# Designing a minibinder against a bacterial DUF2795 domain-containing protein

Target sequence: MPRGVGGRGPANIQKHLKGTSYPASKNSLVERAKSGPGPDTGDVVGVLEKIPDREYASPADVMKEIGKVE

Starting binder sequence: SEEEEEEGETEDDLKGLRKYIEDFADEVYEEAKEDEMPEEIIKKAEKVKRKFPKVVKKTKGGSIKKQIKELEKIALELLEIIDLIEEYEEELAS

Backbone model:
Amino acid sequence: MPRGVGGRGPANIQKHLKGTSYPASKNSLVERAKSGPGPDTGDVVGVLEKIPDREYASPADVMKEIGKVE
Amino acid sequence: SEEEEEEGETEDDLKGLRKYIEDFADEVYEEAKEDEMPEEIIKKAEKVKRKFPKVVKKTKGGSIKKQIKELEKIALELLEIIDLIEEYEEELAS
Repeated sequence: MPRGVGGRGPANIQKHLKGTSYPASKNSLVERAKSGPGPDTGDVVGVLEKIPDREYASPADVMKEIGKVE
Repeated sequence: SEEEEEEGETEDDLKGLRKYIEDFADEVYEEAKEDEMPEEIIKKAEKVKRKFPKVVKKTKGGSIKKQIKELEKIALELLEIIDLIEEYEEELAS
């Protein structure tokens, strides 16, 4: 069951955030990533810790901030 | 002259979203192939990956807001494919 991309990649991040209710705070995104099953939770949380501490209106709003920090 | 940009949407926002979606589309396609997803899922992922550079090129003359809006549509397509992948994996686990 090989993977083509590491656990900090966009696909895994979005799998960890599935089910988030928007608008969402940074803290709620981090807690969502911690609470769900899935690989590489630490890597995902680490990426999310880097985005600005603000409210996020949509998944794309989160994506653009992640894209700025990586 | 200075162009007034919409609140919360800047050139850095556009660059960030573009970078994320490019990597996201590539990963979704590579994951679908490596995990041997059904052919229709692999084809959906390939189509979105091929669509991304065309959308970037087609919208390049538009406002930052318009370009971000078109990229958001691609982001939603990729999220739908992730849902399909997870549904298939869940069926295999049951």

All structures and binding outcomes here are computed predictions, not measurements.

## F24W

What happens when F24W puts tryptophan into the binder's first helix?

Predicted binding is much weaker, and the starting design remains the current lead. Trp24 touches the same target residues as Phe24: Pro10, Ala11, Gln14 and Met63. Elsewhere, binder Leu79 loses contact with target Pro59 and Met63, and binder Glu31 loses its salt bridge to Lys15, although binder Asp13 gains one to Lys64. The larger ring may fit poorly enough to unsettle its neighbors.

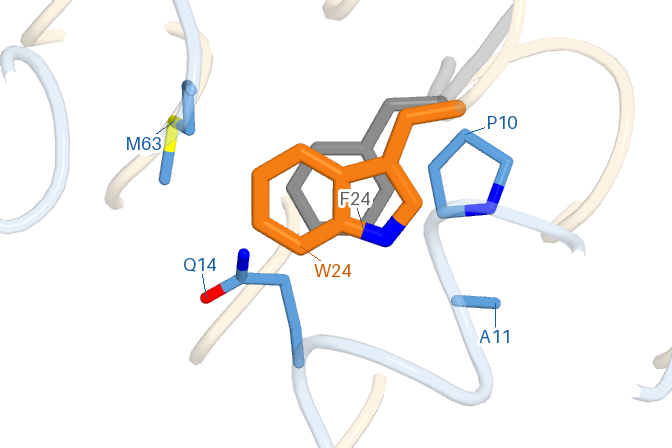
F24W beside target Pro10, Ala11, Gln14 and Met63, with the old side chain gray, the new one orange and target residues blue. Dashes in these pictures mark polar contacts in a single prediction; the text follows the consensus of the predictions, so the two can differ.

## E27Y and A75Y

How does the binder fare with E27Y in helix 1 and A75Y in helix 3?

The calculation strongly disfavors the pair, and neither is kept. In the current lead, Glu27 lies against target Gly9 and Pro10 and hydrogen-bonds to the backbone of Ala11, while Ala75 rests on target Met63. The variant cannot be placed reliably on the target, so its contacts are unknown. Crowding by either tyrosine is plausible.

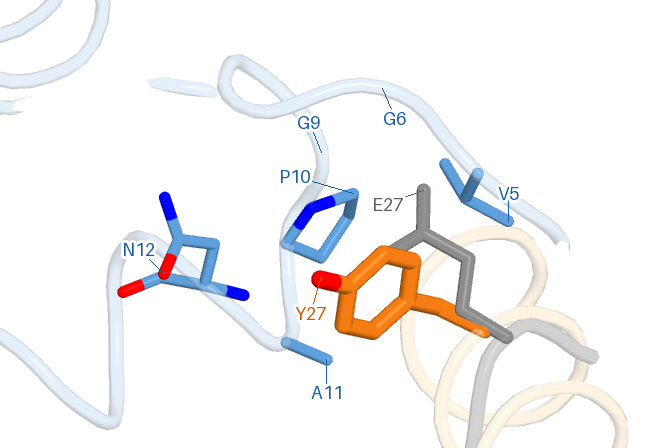
E27Y, with the variant laid onto the earlier design's pose, near target Val5, Gly9, Pro10 and Ala11.

## D12E

Does the longer acidic side chain of D12E make a difference?

Predicted binding is essentially unchanged, so Asp12 stays. Both aspartate and glutamate at this helix 1 position only graze target Lys68. The charge is the same, and the extra reach finds no new partner.

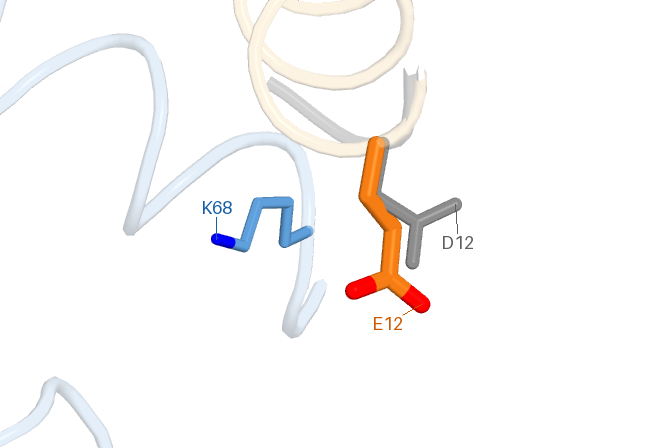
D12E near target Lys68.

## D83G

What follows when D83G removes a side chain from helix 3?

The calculation shows no real preference, and the current lead keeps Asp83. The aspartate forms a salt bridge with target Lys18, whereas glycine makes no lasting contact. The bridge seems to add little, perhaps because binder Glu86 also pairs with that lysine.

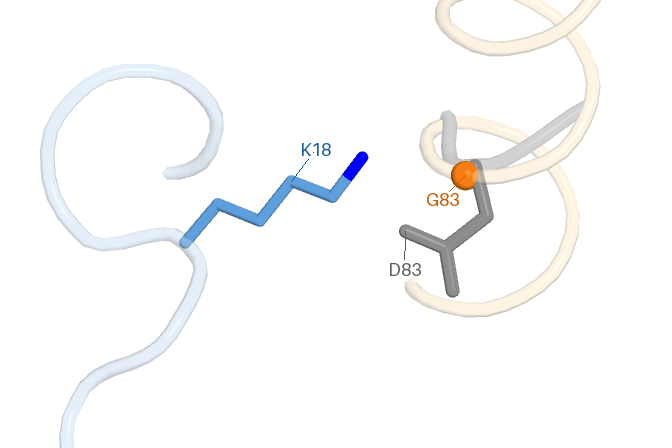
D83G near target Lys18.

## E3A

Does E3A, near the binder's N-terminus, change anything?

The predicted effect is negligible, and the substitution is not adopted. Neither Glu3 nor Ala3 in this loop has a stable partner on the target. Binder Glu27 loses its packing against target Pro10, at no evident cost.

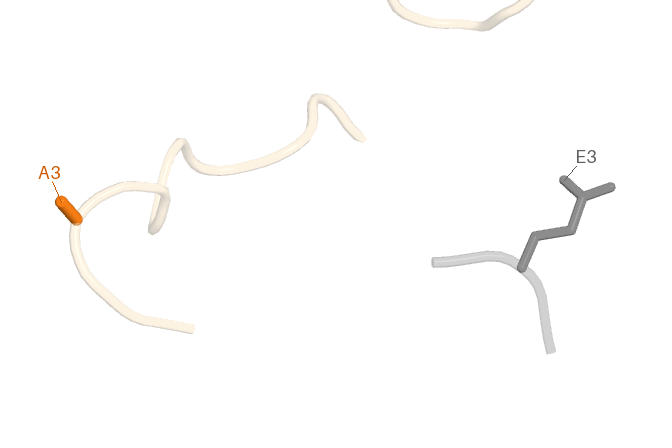
E3A, with the old binder laid onto the new pose and no target residue close enough to draw.

## D13H and E27D

What comes of combining D13H and E27D in helix 1?

The predicted effect is strongly negative, and both are dropped. His13 still lies against target Lys64 and Lys68 and replaces Asp13's like-charge encounter with Glu65 by a hydrogen bond, but gives up the salt bridge to Lys68. The shorter Asp27 touches target Pro10 and Ala11, yet loses Gly9 and the hydrogen bond to the Ala11 backbone. Either loss could matter, and this variant cannot separate them.

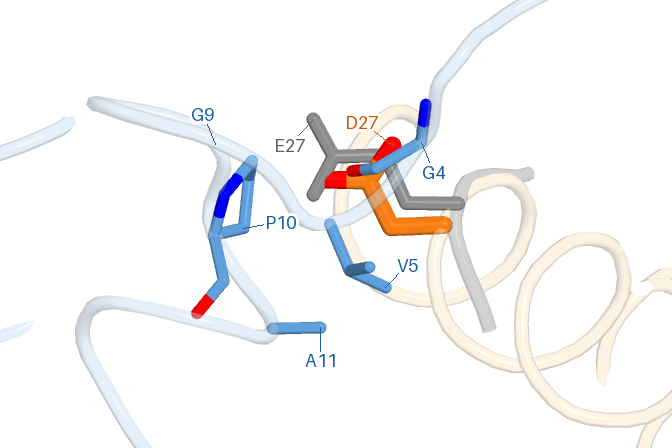
E27D near target Gly9, Pro10 and Ala11.

## D23R and E86M

How does the design respond to D23R in helix 1 together with E86M in helix 3?

It is predicted to bind more tightly, and this variant becomes the current lead. Arg23 sits against target Pro10, as Asp23 did. Met86 keeps contact with target Lys15 and trades Glu86's salt bridge with Lys18 for packing, probably along the lysine's hydrocarbon stem. Binder Ile82 also gains contact with target Ala11, and binder Glu89 forms a salt bridge with Lys15. Nonpolar cover for the lysines may help, but the credit belongs to the pair.

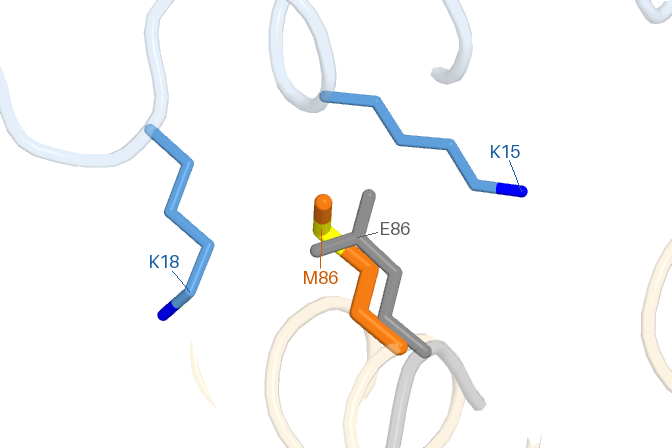
E86M beside target Lys15 and Lys18.

## A75I

What does a branched side chain do in helix 3, as in A75I?

It is expected to hurt binding badly, so Ala75 stays. Ile75 adds target Ala60 to the existing contact with Met63. Meanwhile binder Tyr20 picks up target Gly67 but loses its packing on Gln14 and its hydrogen bonds to Gln14 and the Pro10 backbone. The added bulk seems to disturb the tyrosine's seating, consistent with the poor result for the pair containing A75Y.

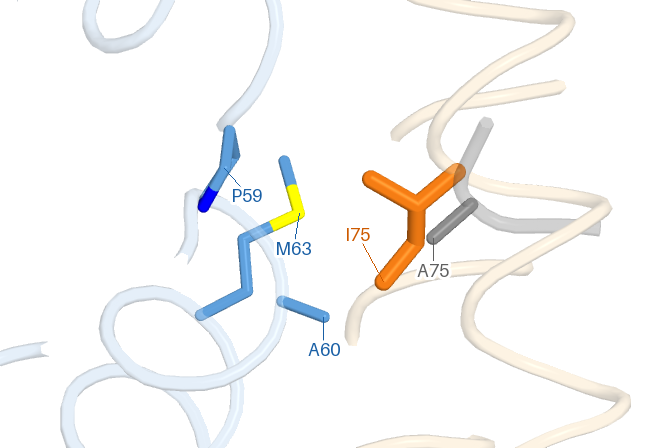
A75I beside target Pro59, Ala60 and Met63.

## I82M

How does methionine compare with isoleucine in I82M?

The two are predicted to bind about equally, and the current lead stands. Ile82, in helix 3, touches target Ala11 and Lys15, while Met82 touches only Lys15. Binder Glu89 also loses its salt bridge to Lys15. Neither lost contact appears essential.

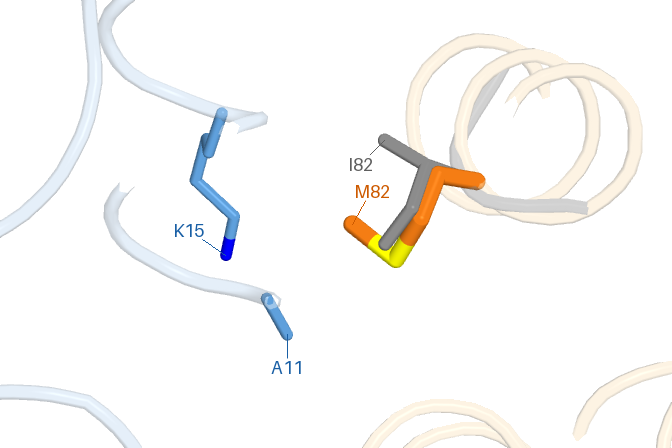
I82M near target Ala11 and Lys15.

## E31D

What is the effect of shortening a helix 1 side chain with E31D?

Predicted binding holds about level, and Glu31 is retained. Glutamate packs against target Val5 and forms a salt bridge with Lys15, whereas aspartate merely brushes Gly4. This bridge also seems dispensable, perhaps because exposed charges are nearly as well served by water.

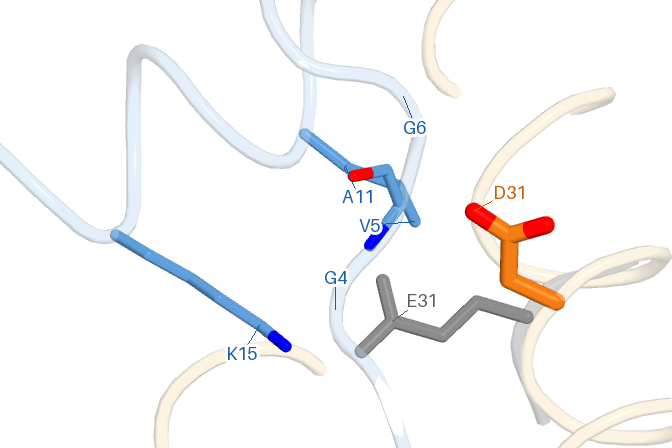
E31D near target Gly4, Val5 and Lys15.

## L79W

How does helix 3 respond to L79W?

The variant is predicted to bind far more weakly and is set aside. Leu79 lies against target Gln14, Pro59 and Met63. Trp79 keeps Gln14 and Pro59 and reaches Lys18, but leaves Met63, while binder Asp13 loses its packing on target Lys68. The broad ring probably cannot settle where leucine does, giving up a well-matched hydrophobic contact.

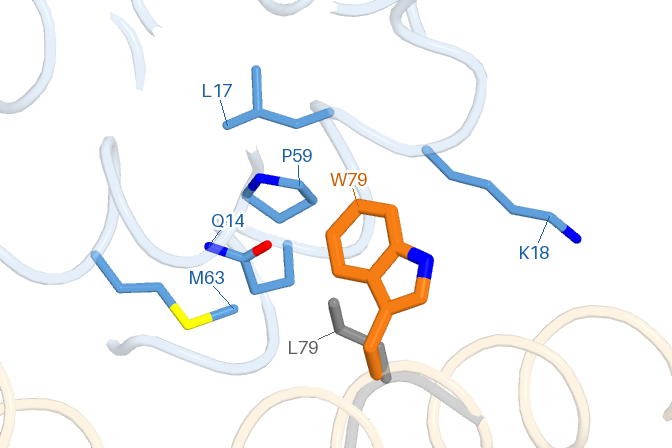
L79W among target Gln14, Lys18, Pro59 and Met63.

## E3A and R23N

What happens when E3A returns, this time with R23N?

The calculation finds little difference, and neither is carried forward. Binder position 3 again stays clear of the target, and Asn23 rests on target Pro10 just as arginine does. A positive charge at position 23 thus looks unnecessary. That hints that E86M drove the earlier gain, although it is never tested alone.

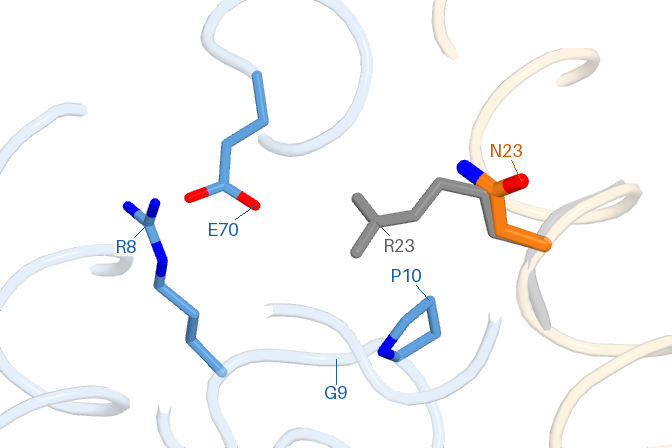
R23N near target Arg8, Gly9, Pro10 and Glu70.

## F24Y

What does the added hydroxyl of F24Y do?

It makes predicted binding much weaker, so the current lead keeps Phe24. Tyr24 meets the same target residues, Pro10, Ala11, Gln14 and Met63, so the contacts do not explain the drop. Taken with F24W, the result suggests a snug site that takes poorly to extra size or polarity.

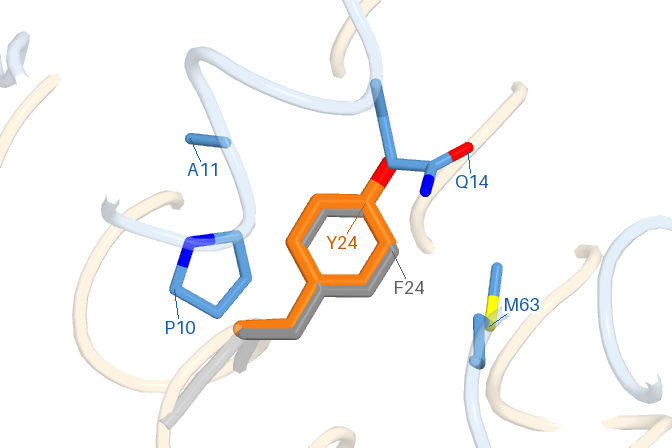
F24Y beside target Pro10, Ala11, Gln14 and Met63.

## K57R

Does K57R, in the binder's second helix, have an effect?

None to speak of is predicted, and Lys57 remains. Neither side chain makes sustained contact with the target, and the substitution preserves the positive charge.

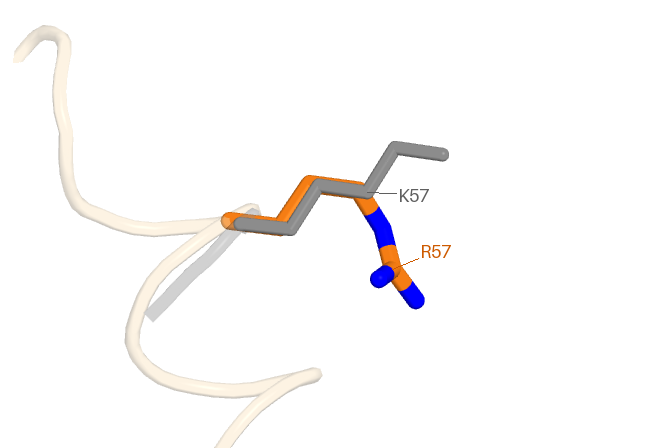
K57R, with no target residue close enough to draw.

## I82L

What happens when I82L moves the branch point of a side chain?

The calculation favors it, and the variant becomes the current lead. Leu82 keeps contact with target Lys15 and packs against Gln14 in place of Ala11. Binder Glu89 loses its salt bridge to Lys15, as it did with I82M. Since methionine neither reached Gln14 nor helped, leucine's shape probably matters more than hydrophobicity alone.

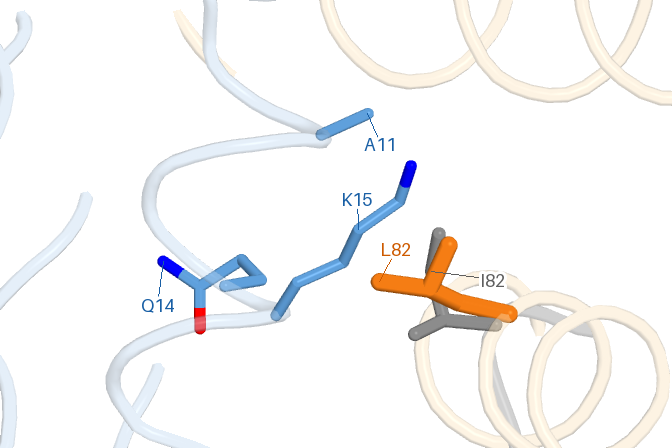
I82L near target Ala11, Gln14 and Lys15.

## F24I and L82Q

How do F24I and L82Q fare together?

They are expected to hurt binding severely, and both are discarded. Ile24 holds on to target Pro10 but loses Ala11, Gln14 and Met63. Gln82 stays against target Lys15 and hydrogen-bonds to the Ala11 backbone, but leaves Gln14. Binder Asp13 also loses its packing on target Lys68. Thinner nonpolar packing is a likely cause, though neither substitution can be singled out.

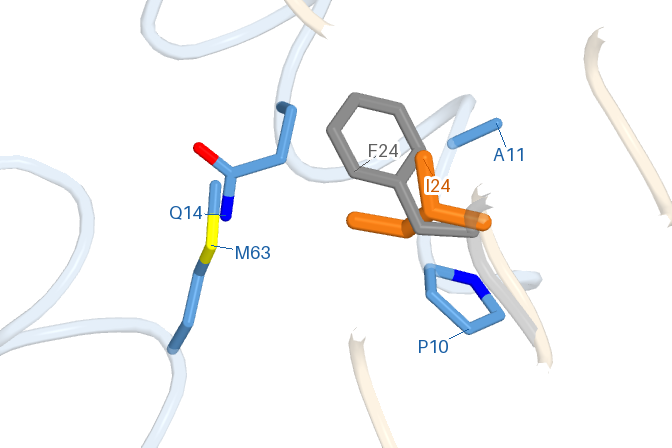
F24I near target Pro10, Ala11, Gln14 and Met63.

## The final design

The best design carries D23R, I82L and E86M. Its predicted binding is stronger than that of the starting design, and its interface is modelled with confidence.

Final binder sequence: SEEEEEEGETEDDLKGLRKYIERFADEVYEEAKEDEMPEEIIKKAEKVKRKFPKVVKKTKGGSIKKQIKELEKIALELLEILDLIMEYEEELAS

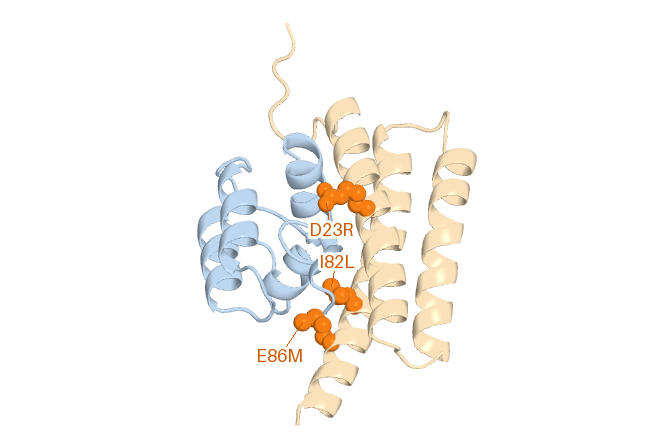
The whole final complex, with the target pale blue, the binder pale orange and side chains that differ from the start as orange spheres.

## What this target wants from a binder

The predictions favor close packing by binder helices 1 and 3 around target Pro10, Ala11, Gln14 and Met63. They prefer phenylalanine at binder position 24, a small alanine at 75 and leucine at 79. Binder Tyr20 packs alongside and hydrogen-bonds to target Gln14 and the Pro10 backbone. It is never substituted, but losing those bonds accompanies a large predicted drop.

Along target Gln14, Lys15 and Lys18, the calculation favors leucine at binder position 82 and, with less certainty, methionine at 86. Binder Asp13, paired with target Lys68, and Glu27, bonded to the Ala11 backbone, are best retained, though the evidence comes only from combined substitutions. The salt bridges from binder positions 31, 83 and 89 appear individually optional, and positions 3, 12, 23 and 57 tolerate the changes tried.

Above all, the predictions argue against extra bulk at binder positions 24, 75 and 79, where even a hydroxyl added to Phe24 is expected to be costly.